Biochemist: The target is a CoA-binding domain-containing protein from Rhodobacterales.

Target sequence: MNSKHAYSDSFLRKILARNKVIVSVGVSLNAIRPSYFVARYLSRRGYTIIPVNPGYEGELLFGQRVYARMDQIEQPIDMVQVFRKSDAVPAIYEDALACWPAFKTIWMQIGVEHEATACKAQASGIDVVQDLCPKMEHQRLSGELGKYGVNTGLVRARLADVI

Starting binder: GREELERLLRELRETAAELGRVYLEYIDSDDEDPELDARNRRLKSRFFALFRAAMEELRRSDISEEERRRFREEAFVYLILVPLMFN

Here is the predicted structure of the unmutated complex.
Amino acid sequence: MNSKHAYSDSFLRKILARNKVIVSVGVSLNAIRPSYFVARYLSRRGYTIIPVNPGYEGELLFGQRVYARMDQIEQPIDMVQVFRKSDAVPAIYEDALACWPAFKTIWMQIGVEHEATACKAQASGIDVVQDLCPKMEHQRLSGELGKYGVNTGLVRARLADVI
Amino acid sequence: GREELERLLRELRETAAELGRVYLEYIDSDDEDPELDARNRRLKSRFFALFRAAMEELRRSDISEEERRRFREEAFVYLILVPLMFN
Repeated sequence: MNSKHAYSDSFLRKILARNKVIVSVGVSLNAIRPSYFVARYLSRRGYTIIPVNPGYEGELLFGQRVYARMDQIEQPIDMVQVFRKSDAVPAIYEDALACWPAFKTIWMQIGVEHEATACKAQASGIDVVQDLCPKMEHQRLSGELGKYGVNTGLVRARLADVI
Repeated sequence: GREELERLLRELRETAAELGRVYLEYIDSDDEDPELDARNRRLKSRFFALFRAAMEELRRSDISEEERRRFREEAFVYLILVPLMFN
């Protein structure tokens, strides 16, 4: 585990339990890419994944329309997941806040982090996760890995060694 | 034997780390990146070949049951991480 961004299991479980409608910015429809299979995983576990990517506008992903922009989504949402470069995070955060002043969480994917935005969001009462994958954390925390007979703490430790 | 298992586990770890770097590259890549896709597929193929070799070597090695359990757990942790990252 990289000590730069340390989150307790209880905090991550809270986020995953309370944030069911997720806008995912930068999602690909190419099945080999992380943004696609993270959306697939979560959609199969009771999450609604609303994809945002102008390159795929109008297509379907796991039963949800792909939107070009967040302001086209006319329903409340809980969480914004970011699959874009770190320097895009401030604009995504401000757009999300304008669309949903009461949204609960911004989750930045592995490789995505922006400390100034994280501080701004936290000051506004919005939970922040940086540089983690919600699929991987859900898999580790849900008991799904118990069938392999391995320690989940060791899985987490080795993930930090390879990412 | 033990030396071969240690080598195979090191190669598994190294291949998983290369796949971790591929994961990070996807965050920054264009929506289509056939070269990165090809590298991902080659690394996954190499990883699973190494895993199979490690399991066979584990079966035939003359080591203690405690060592066998430790080597097996380490290999399985990497097996879990690759699907965790890429499935």

Structural biologist: The structures and binding outcomes here are all predicted rather than measured.

Biochemist: The first variant is G20T/N87I. Binder Gly20, in helix 1, grazes target Val162 and Ile163, while the binder's terminal Asn87 hydrogen-bonds to target Arg40 and Lys135. What happens?

Structural biologist: Predicted binding is weaker, so the start remains the incumbent, the design we build on. Thr20 adds no real packing and Ile87 has no lasting contact. Losing the polar links at the tail is a likely cost.

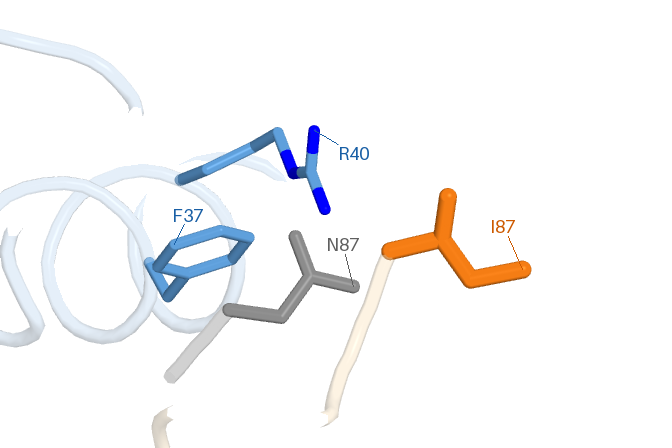
N87I near target Phe37 and Arg40, with the old side chain gray and overlaid on the new pose, the new one orange and the target blue. Dashes in these pictures mark polar contacts in a single prediction; the text follows the consensus of the predictions, so the two can differ.

Biochemist: And N40Q/M85E? Asn40 in binder helix 2 touches target Ile32; Met85 in helix 3 lies against target Met136, Leu159, Val162 and Ile163.

Structural biologist: Predicted binding is about the same, and the incumbent stays. Gln40 adds a hydrogen bond to the backbone of target Ile32, while Glu85 moves to target Phe37. A gain and a loss may cancel.

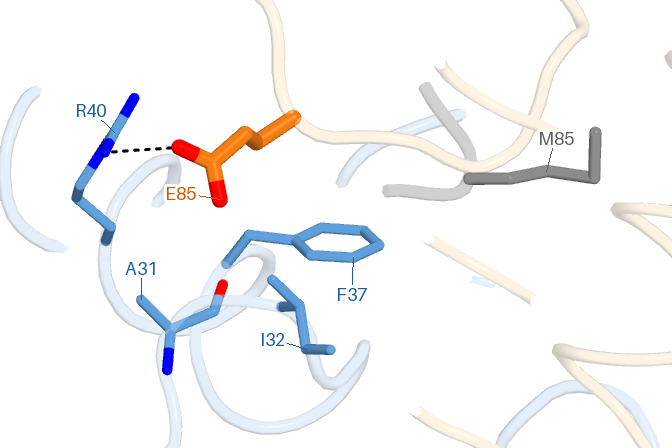
M85E with target Ile32, Phe37 and Arg40, the old binder overlaid.

Biochemist: What about D31E/N87D? Binder loop residue Asp31 rests on target Tyr56, and Asn87 bonds to target Arg40 and Lys135.

Structural biologist: There is little change in predicted binding, so neither is kept. Glu31 makes a backbone hydrogen bond with target Arg33. Asp87 meets target Phe37 and forms a salt bridge with Arg40, plausibly replacing one polar link with another.

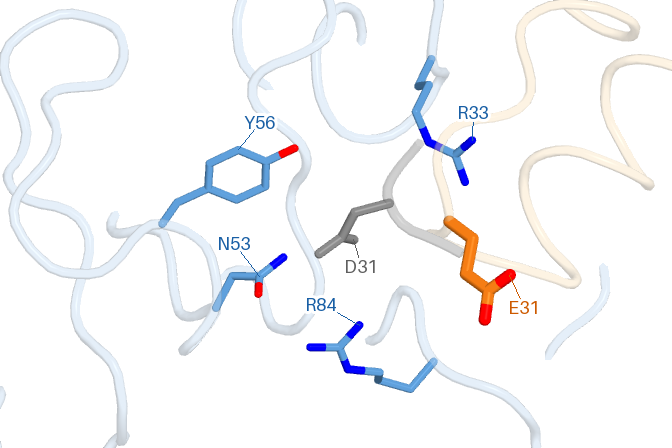
D31E among target Arg33, Asn53, Tyr56 and Arg84.

Biochemist: How does A17V/L81G fare? Ala17 in binder helix 1 touches target Val162; Leu81 in helix 3 lies against target Arg158 and Leu159.

Structural biologist: It gives weaker predicted binding. Val17 only brushes target Val162, and Gly81 hardly reaches target Leu159. Glycine probably leaves a hydrophobic gap and may loosen the helix.

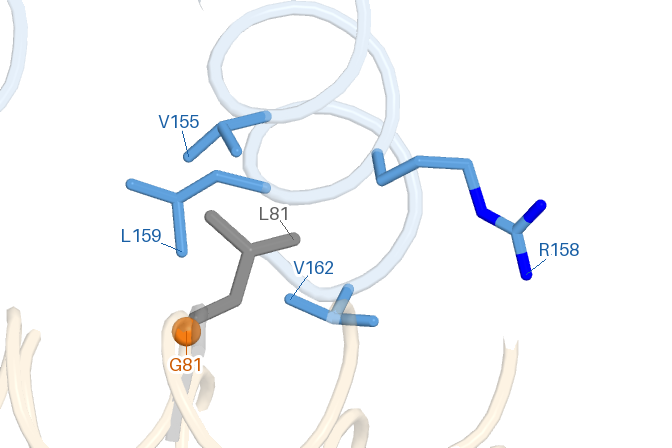
L81G beside target Val155, Arg158, Leu159 and Val162.

Biochemist: E73W/L84N changes binder helix 3. Glu73 touches target Leu154 and bonds to the Asn151 backbone; Leu84 contacts target Lys135, Met136 and Gln139.

Structural biologist: Predicted binding weakens. Trp73 spreads over target Val150, Leu154 and Arg158 but loses the hydrogen bond, and Asn84 trades leucine's contacts for a bond to target Arg40. Either exchange could be responsible.

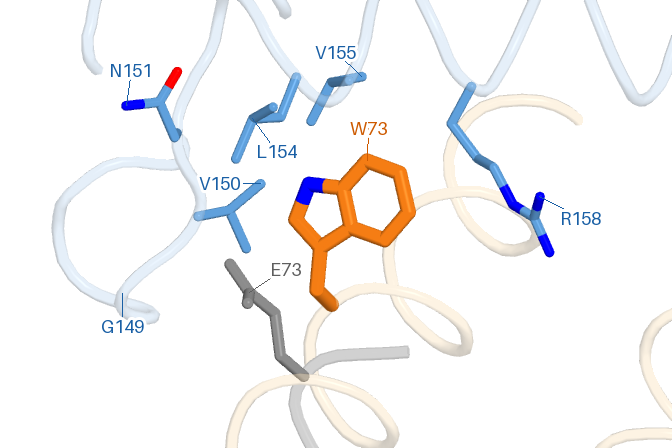
E73W near target Val150, Asn151, Leu154 and Arg158.

Biochemist: And D37S/E74V? Asp37 in binder helix 2 hydrogen-bonds to target Asn30 and touches Ile32. Glu74 in helix 3 pairs with target Arg158.

Structural biologist: Predicted binding is much weaker. Ser37 merely skims target Ile32, and Val74 has no stable partner. The lost hydrogen bond and salt bridge may both matter, though their effects cannot be separated.

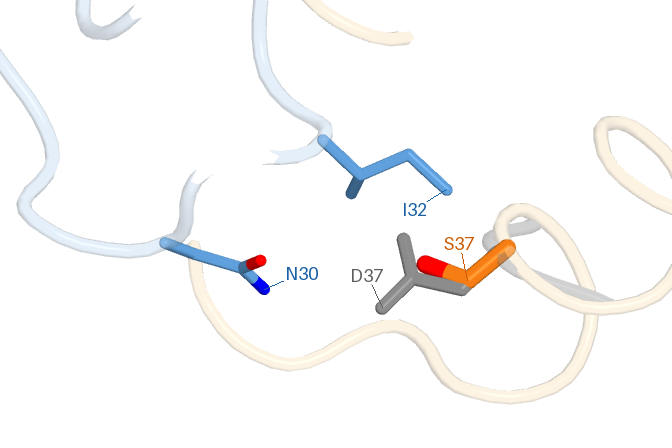
D37S beside target Asn30 and Ile32.

Biochemist: A17K/D28E alters binder helix 1, where Ala17 meets target Val162 and Asp28 meets target Lys85. The result?

Structural biologist: Predicted binding is stronger, and this becomes the incumbent. Both residues keep their partners, while binder Ile80 gains target Val155 and binder Leu81 gains target Val162. The longer side chains may suit nearby opposite charges, but neither shows a new salt bridge, so the cause is uncertain.

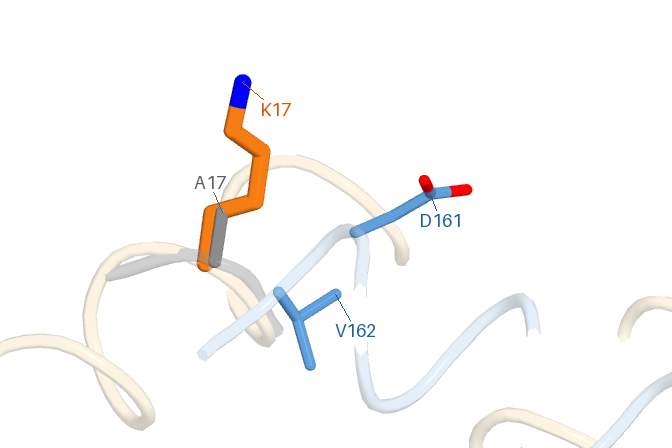
A17K beside target Asp161 and Val162.

Biochemist: What does E73D/L81V do? Binder Glu73 now touches target Leu154, and binder Leu81 spans target Arg158, Leu159 and Val162.

Structural biologist: It weakens predicted binding. Asp73 falls out of contact, and Val81 no longer reaches target Val162. Both side chains may simply be too short.

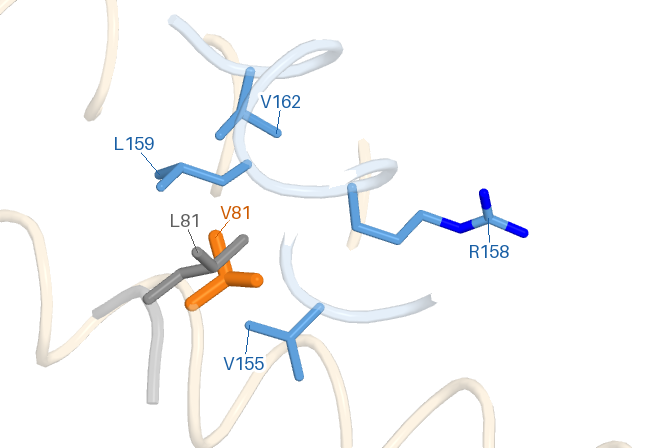
L81V with target Val155, Arg158, Leu159 and Val162.

Biochemist: And A16I/N40D? Ala16 in binder helix 1 touches target Val162, and binder Asn40 touches target Ile32.

Structural biologist: Predicted binding comes out weaker. Both replacements keep those partners, so the local contacts don't explain it. Binder Leu81 and Phe86 lose target Val162, however, which could reflect crowding by the isoleucine.

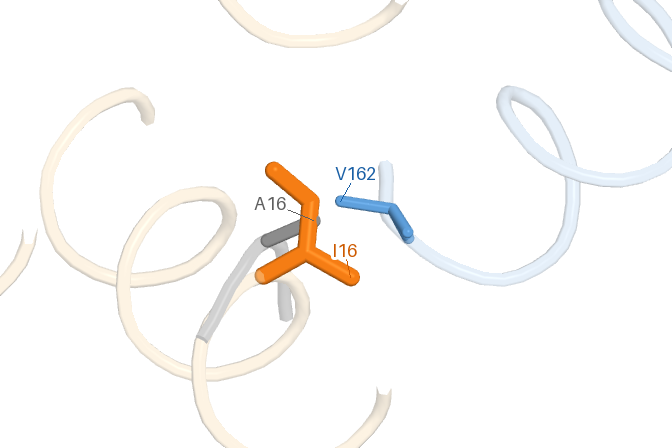
A16I beside target Val162.

Biochemist: Consider I80Y/L84F, in binder helix 3. Ile80 nestles among target Leu145, Tyr148, Val150 and Val155. Leu84 touches target Tyr148 and makes backbone bonds with Lys135 and Gln139.

Structural biologist: That pair is predicted to bind more weakly. Tyr80 retains only target Leu145, while Phe84 loses target Tyr148 and the bond to Gln139. Aromatic rings may be too bulky for this patch.

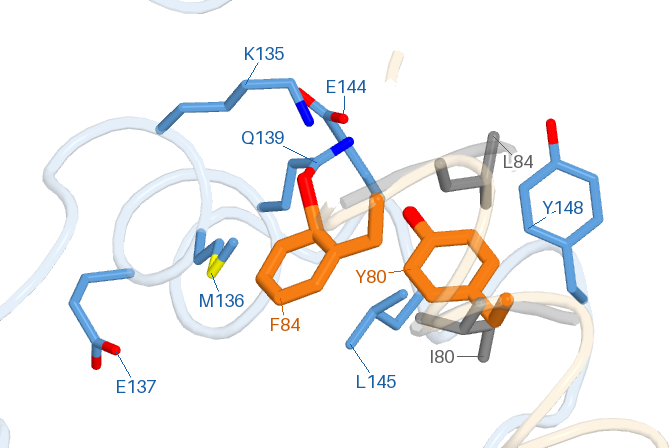
I80Y/L84F near target Lys135, Gln139, Leu145 and Tyr148.

Biochemist: What about Y23M/E32D? Tyr23 in binder helix 1 contacts target Pro34, Phe37, Ile110 and Met136 and hydrogen-bonds to Gln109. Binder loop residue Glu32 bonds to target Tyr56.

Structural biologist: Predicted binding is far weaker. Met23 keeps only target Met136, and Asp32 just grazes target Arg33. I suspect the tyrosine's loss most, since methionine supplies neither its broad ring nor its hydroxyl.

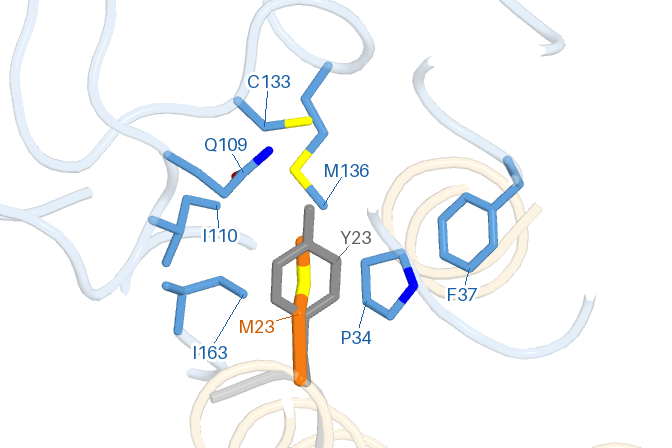
Y23M among target Pro34, Phe37, Gln109, Ile110 and Met136.

Biochemist: And D31T/D37M? Binder Asp31 bonds to target Asn53 and touches Tyr56; binder Asp37 bonds to target Asn30 and touches Ile32.

Structural biologist: The result is much weaker predicted binding. Thr31 makes a backbone bond with target Arg33, and Met37 keeps target Ile32 but loses the Asn30 bond. Glu31 made a similar switch without evident harm, which points tentatively to position 37.

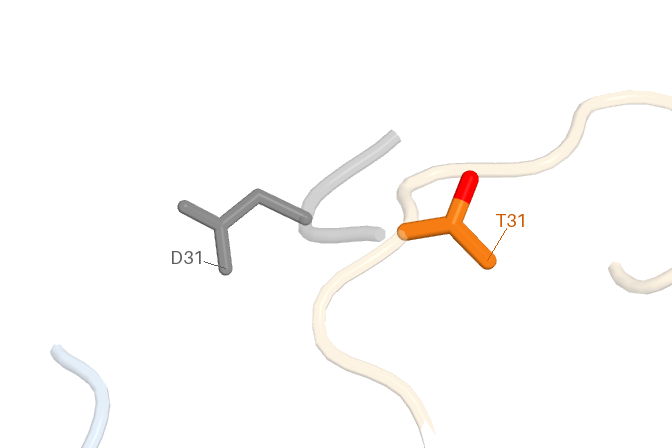
D31T with the old binder overlaid and no target residue close enough to draw.

Biochemist: How about I80V/N87S? Binder Ile80 sits among target Leu145, Tyr148, Val150 and Val155, and binder Asn87 has a backbone bond with target Lys135.

Structural biologist: Predicted binding strengthens, and both edits join the incumbent. Val80 keeps those partners except Val150, and Ser87 preserves the backbone bond. Binder Arg13 gains a salt bridge with target Asp161, and binder Glu73 gains target Val150 and Asn151. Smaller side chains may let the helices settle, but neither edit can be credited alone.

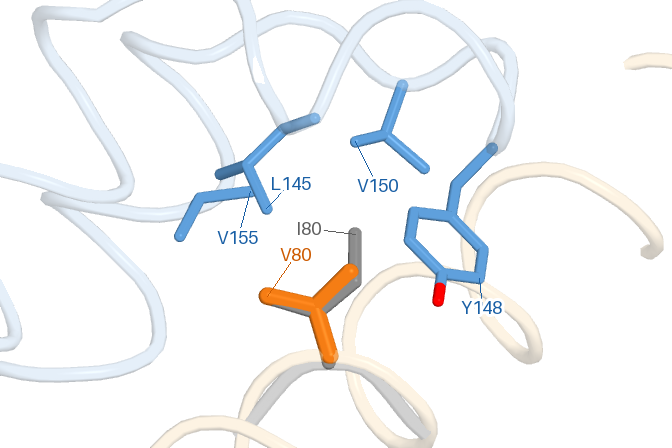
I80V among target Leu145, Tyr148, Val150 and Val155.

Biochemist: And L81V/S87G? Binder Leu81 spans target Arg158, Leu159 and Val162, while binder Ser87 holds that bond to target Lys135.

Structural biologist: Predicted binding becomes far weaker. Val81 swaps target Val162 for Val155, and Gly87 loses the bond, only brushing target Phe37 and Arg40. A floppier tail may compound valine's shorter reach.

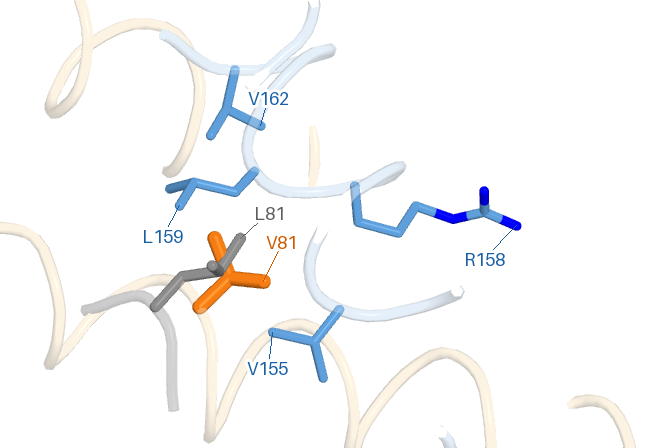
L81V against target Val155, Arg158, Leu159 and Val162.

Biochemist: What of E32P/L81M? Binder Glu32 hydrogen-bonds to target Asn30 and Tyr56, and binder Leu81 has the same partners as before.

Structural biologist: This variant has much weaker predicted binding. Pro32 leans on target Arg33 without those bonds, and Met81 misses target Val162. Proline may distort the loop, and methionine may lack the shape to replace leucine.

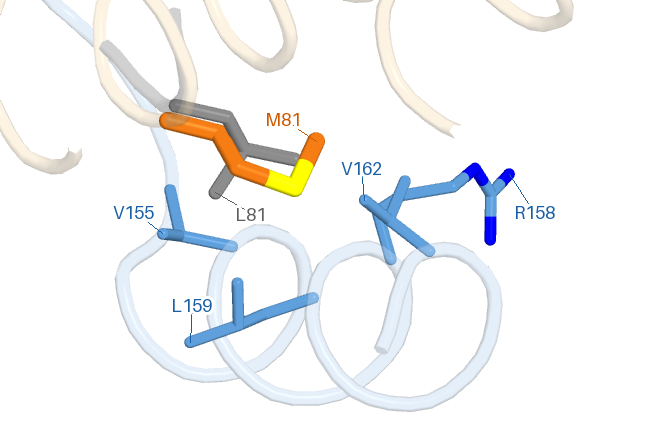
L81M near target Val155, Arg158, Leu159 and Val162.

Biochemist: S29T/E32D lies within that binder loop. Ser29 has a backbone bond with target Arg33, and Glu32 bonds to target Asn30 and Tyr56.

Structural biologist: Predicted binding is essentially unchanged, so the incumbent stands. Thr29 keeps the backbone bond, while Asp32 scarcely reaches its partners. The Glu32 bonds therefore look dispensable, which supports Y23M as the main cost in Y23M/E32D.

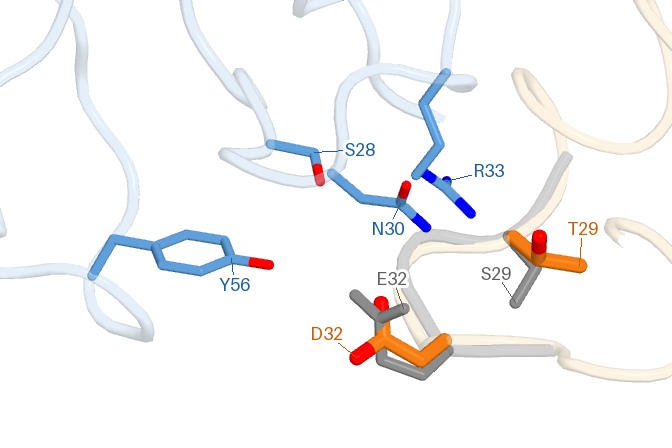
S29T/E32D with target Ser28, Asn30, Arg33 and Tyr56.

Biochemist: And A16F/L81P? Binder Ala16 and Leu81 both touch target Val162, and the leucine also meets target Arg158 and Leu159.

Structural biologist: Binding is predicted to be far weaker. Phe16 shifts to target Leu159, and Pro81 touches only target Val155. Proline probably disrupts helix 3 as well as removing leucine's packing, though the large ring may contribute.

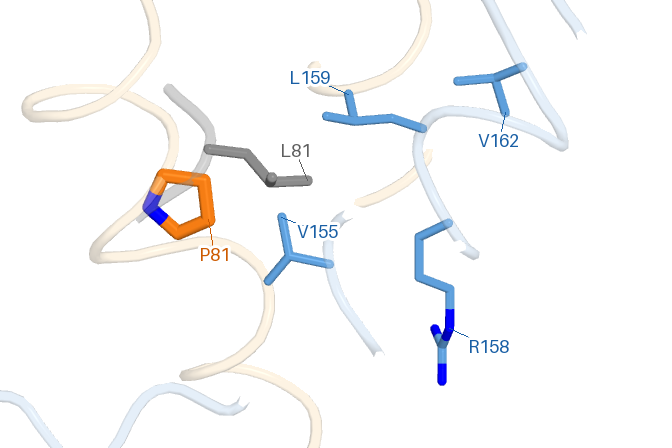
L81P beside target Val155, Arg158, Leu159 and Val162.

Biochemist: What does E28D/Y78E give? Binder Glu28 now only grazes target Lys85, and Tyr78 in binder helix 3 lies against target Arg158.

Structural biologist: Weaker predicted binding. Glu78 forms a salt bridge with target Arg158, but binder Arg13 loses its own with target Asp161, and binder Ala16 leaves target Val162. The new charge pair may come at its neighbours' expense, although the reversal at 28 could also matter.

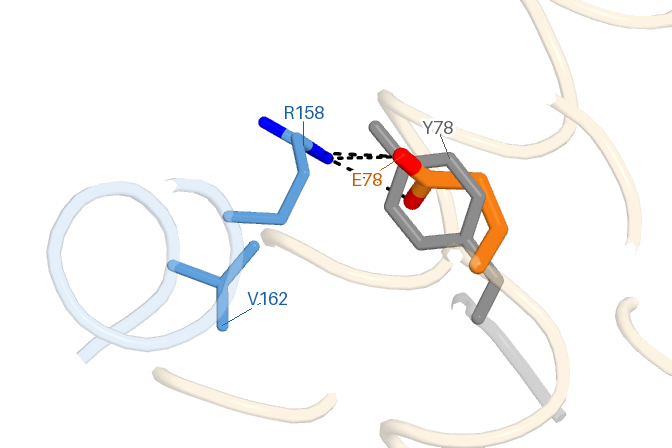
Y78E near target Arg158 and Val162.

Biochemist: Which design comes out best overall?

Structural biologist: The incumbent carrying A17K/D28E/I80V/N87S. Its predicted binding is much stronger than the start's, and its interface is modelled with confidence.

Final binder: GREELERLLRELRETAKELGRVYLEYIESDDEDPELDARNRRLKSRFFALFRAAMEELRRSDISEEERRRFREEAFVYLVLVPLMFS

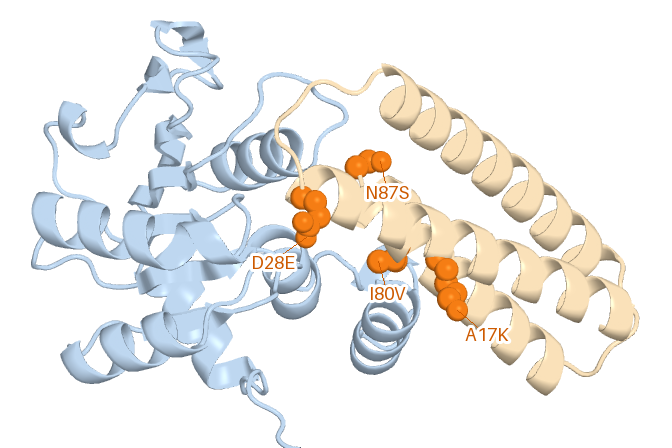
The final complex, with the target pale blue, the binder pale orange and side chains that differ from the start as orange spheres.

Biochemist: So what does this target want from a binder?

Structural biologist: The edits came in pairs, so preferences at single positions are inferences. Along binder helix 3, the predictions favor well-fitted aliphatic side chains: leucine at 81 against target Arg158, Leu159 and Val162, a compact valine at 80 against target Leu145, Tyr148 and Val155, and leucine at 84. In helix 1 they favor Tyr23, whose ring covers target Pro34, Phe37, Ile110 and Met136 while it bonds to Gln109, along with Lys17 and Glu28 as a pair.

They also favor polar anchors: binder Asp37 for target Asn30, binder Glu73 for the target Asn151 backbone, binder Glu74 for target Arg158, and a small polar residue at 87 near target Lys135 and Arg40. Conservative swaps at binder loop positions 29, 31 and 32 appear tolerated.

Above all, the predictions argue against replacing binder Leu81, Tyr23 or Asp37. They also discourage bulk at 16, aromatics at 80 and 84, and isoleucine or glycine at 87. An extra salt bridge does not guarantee stronger predicted binding when neighbouring contacts are lost.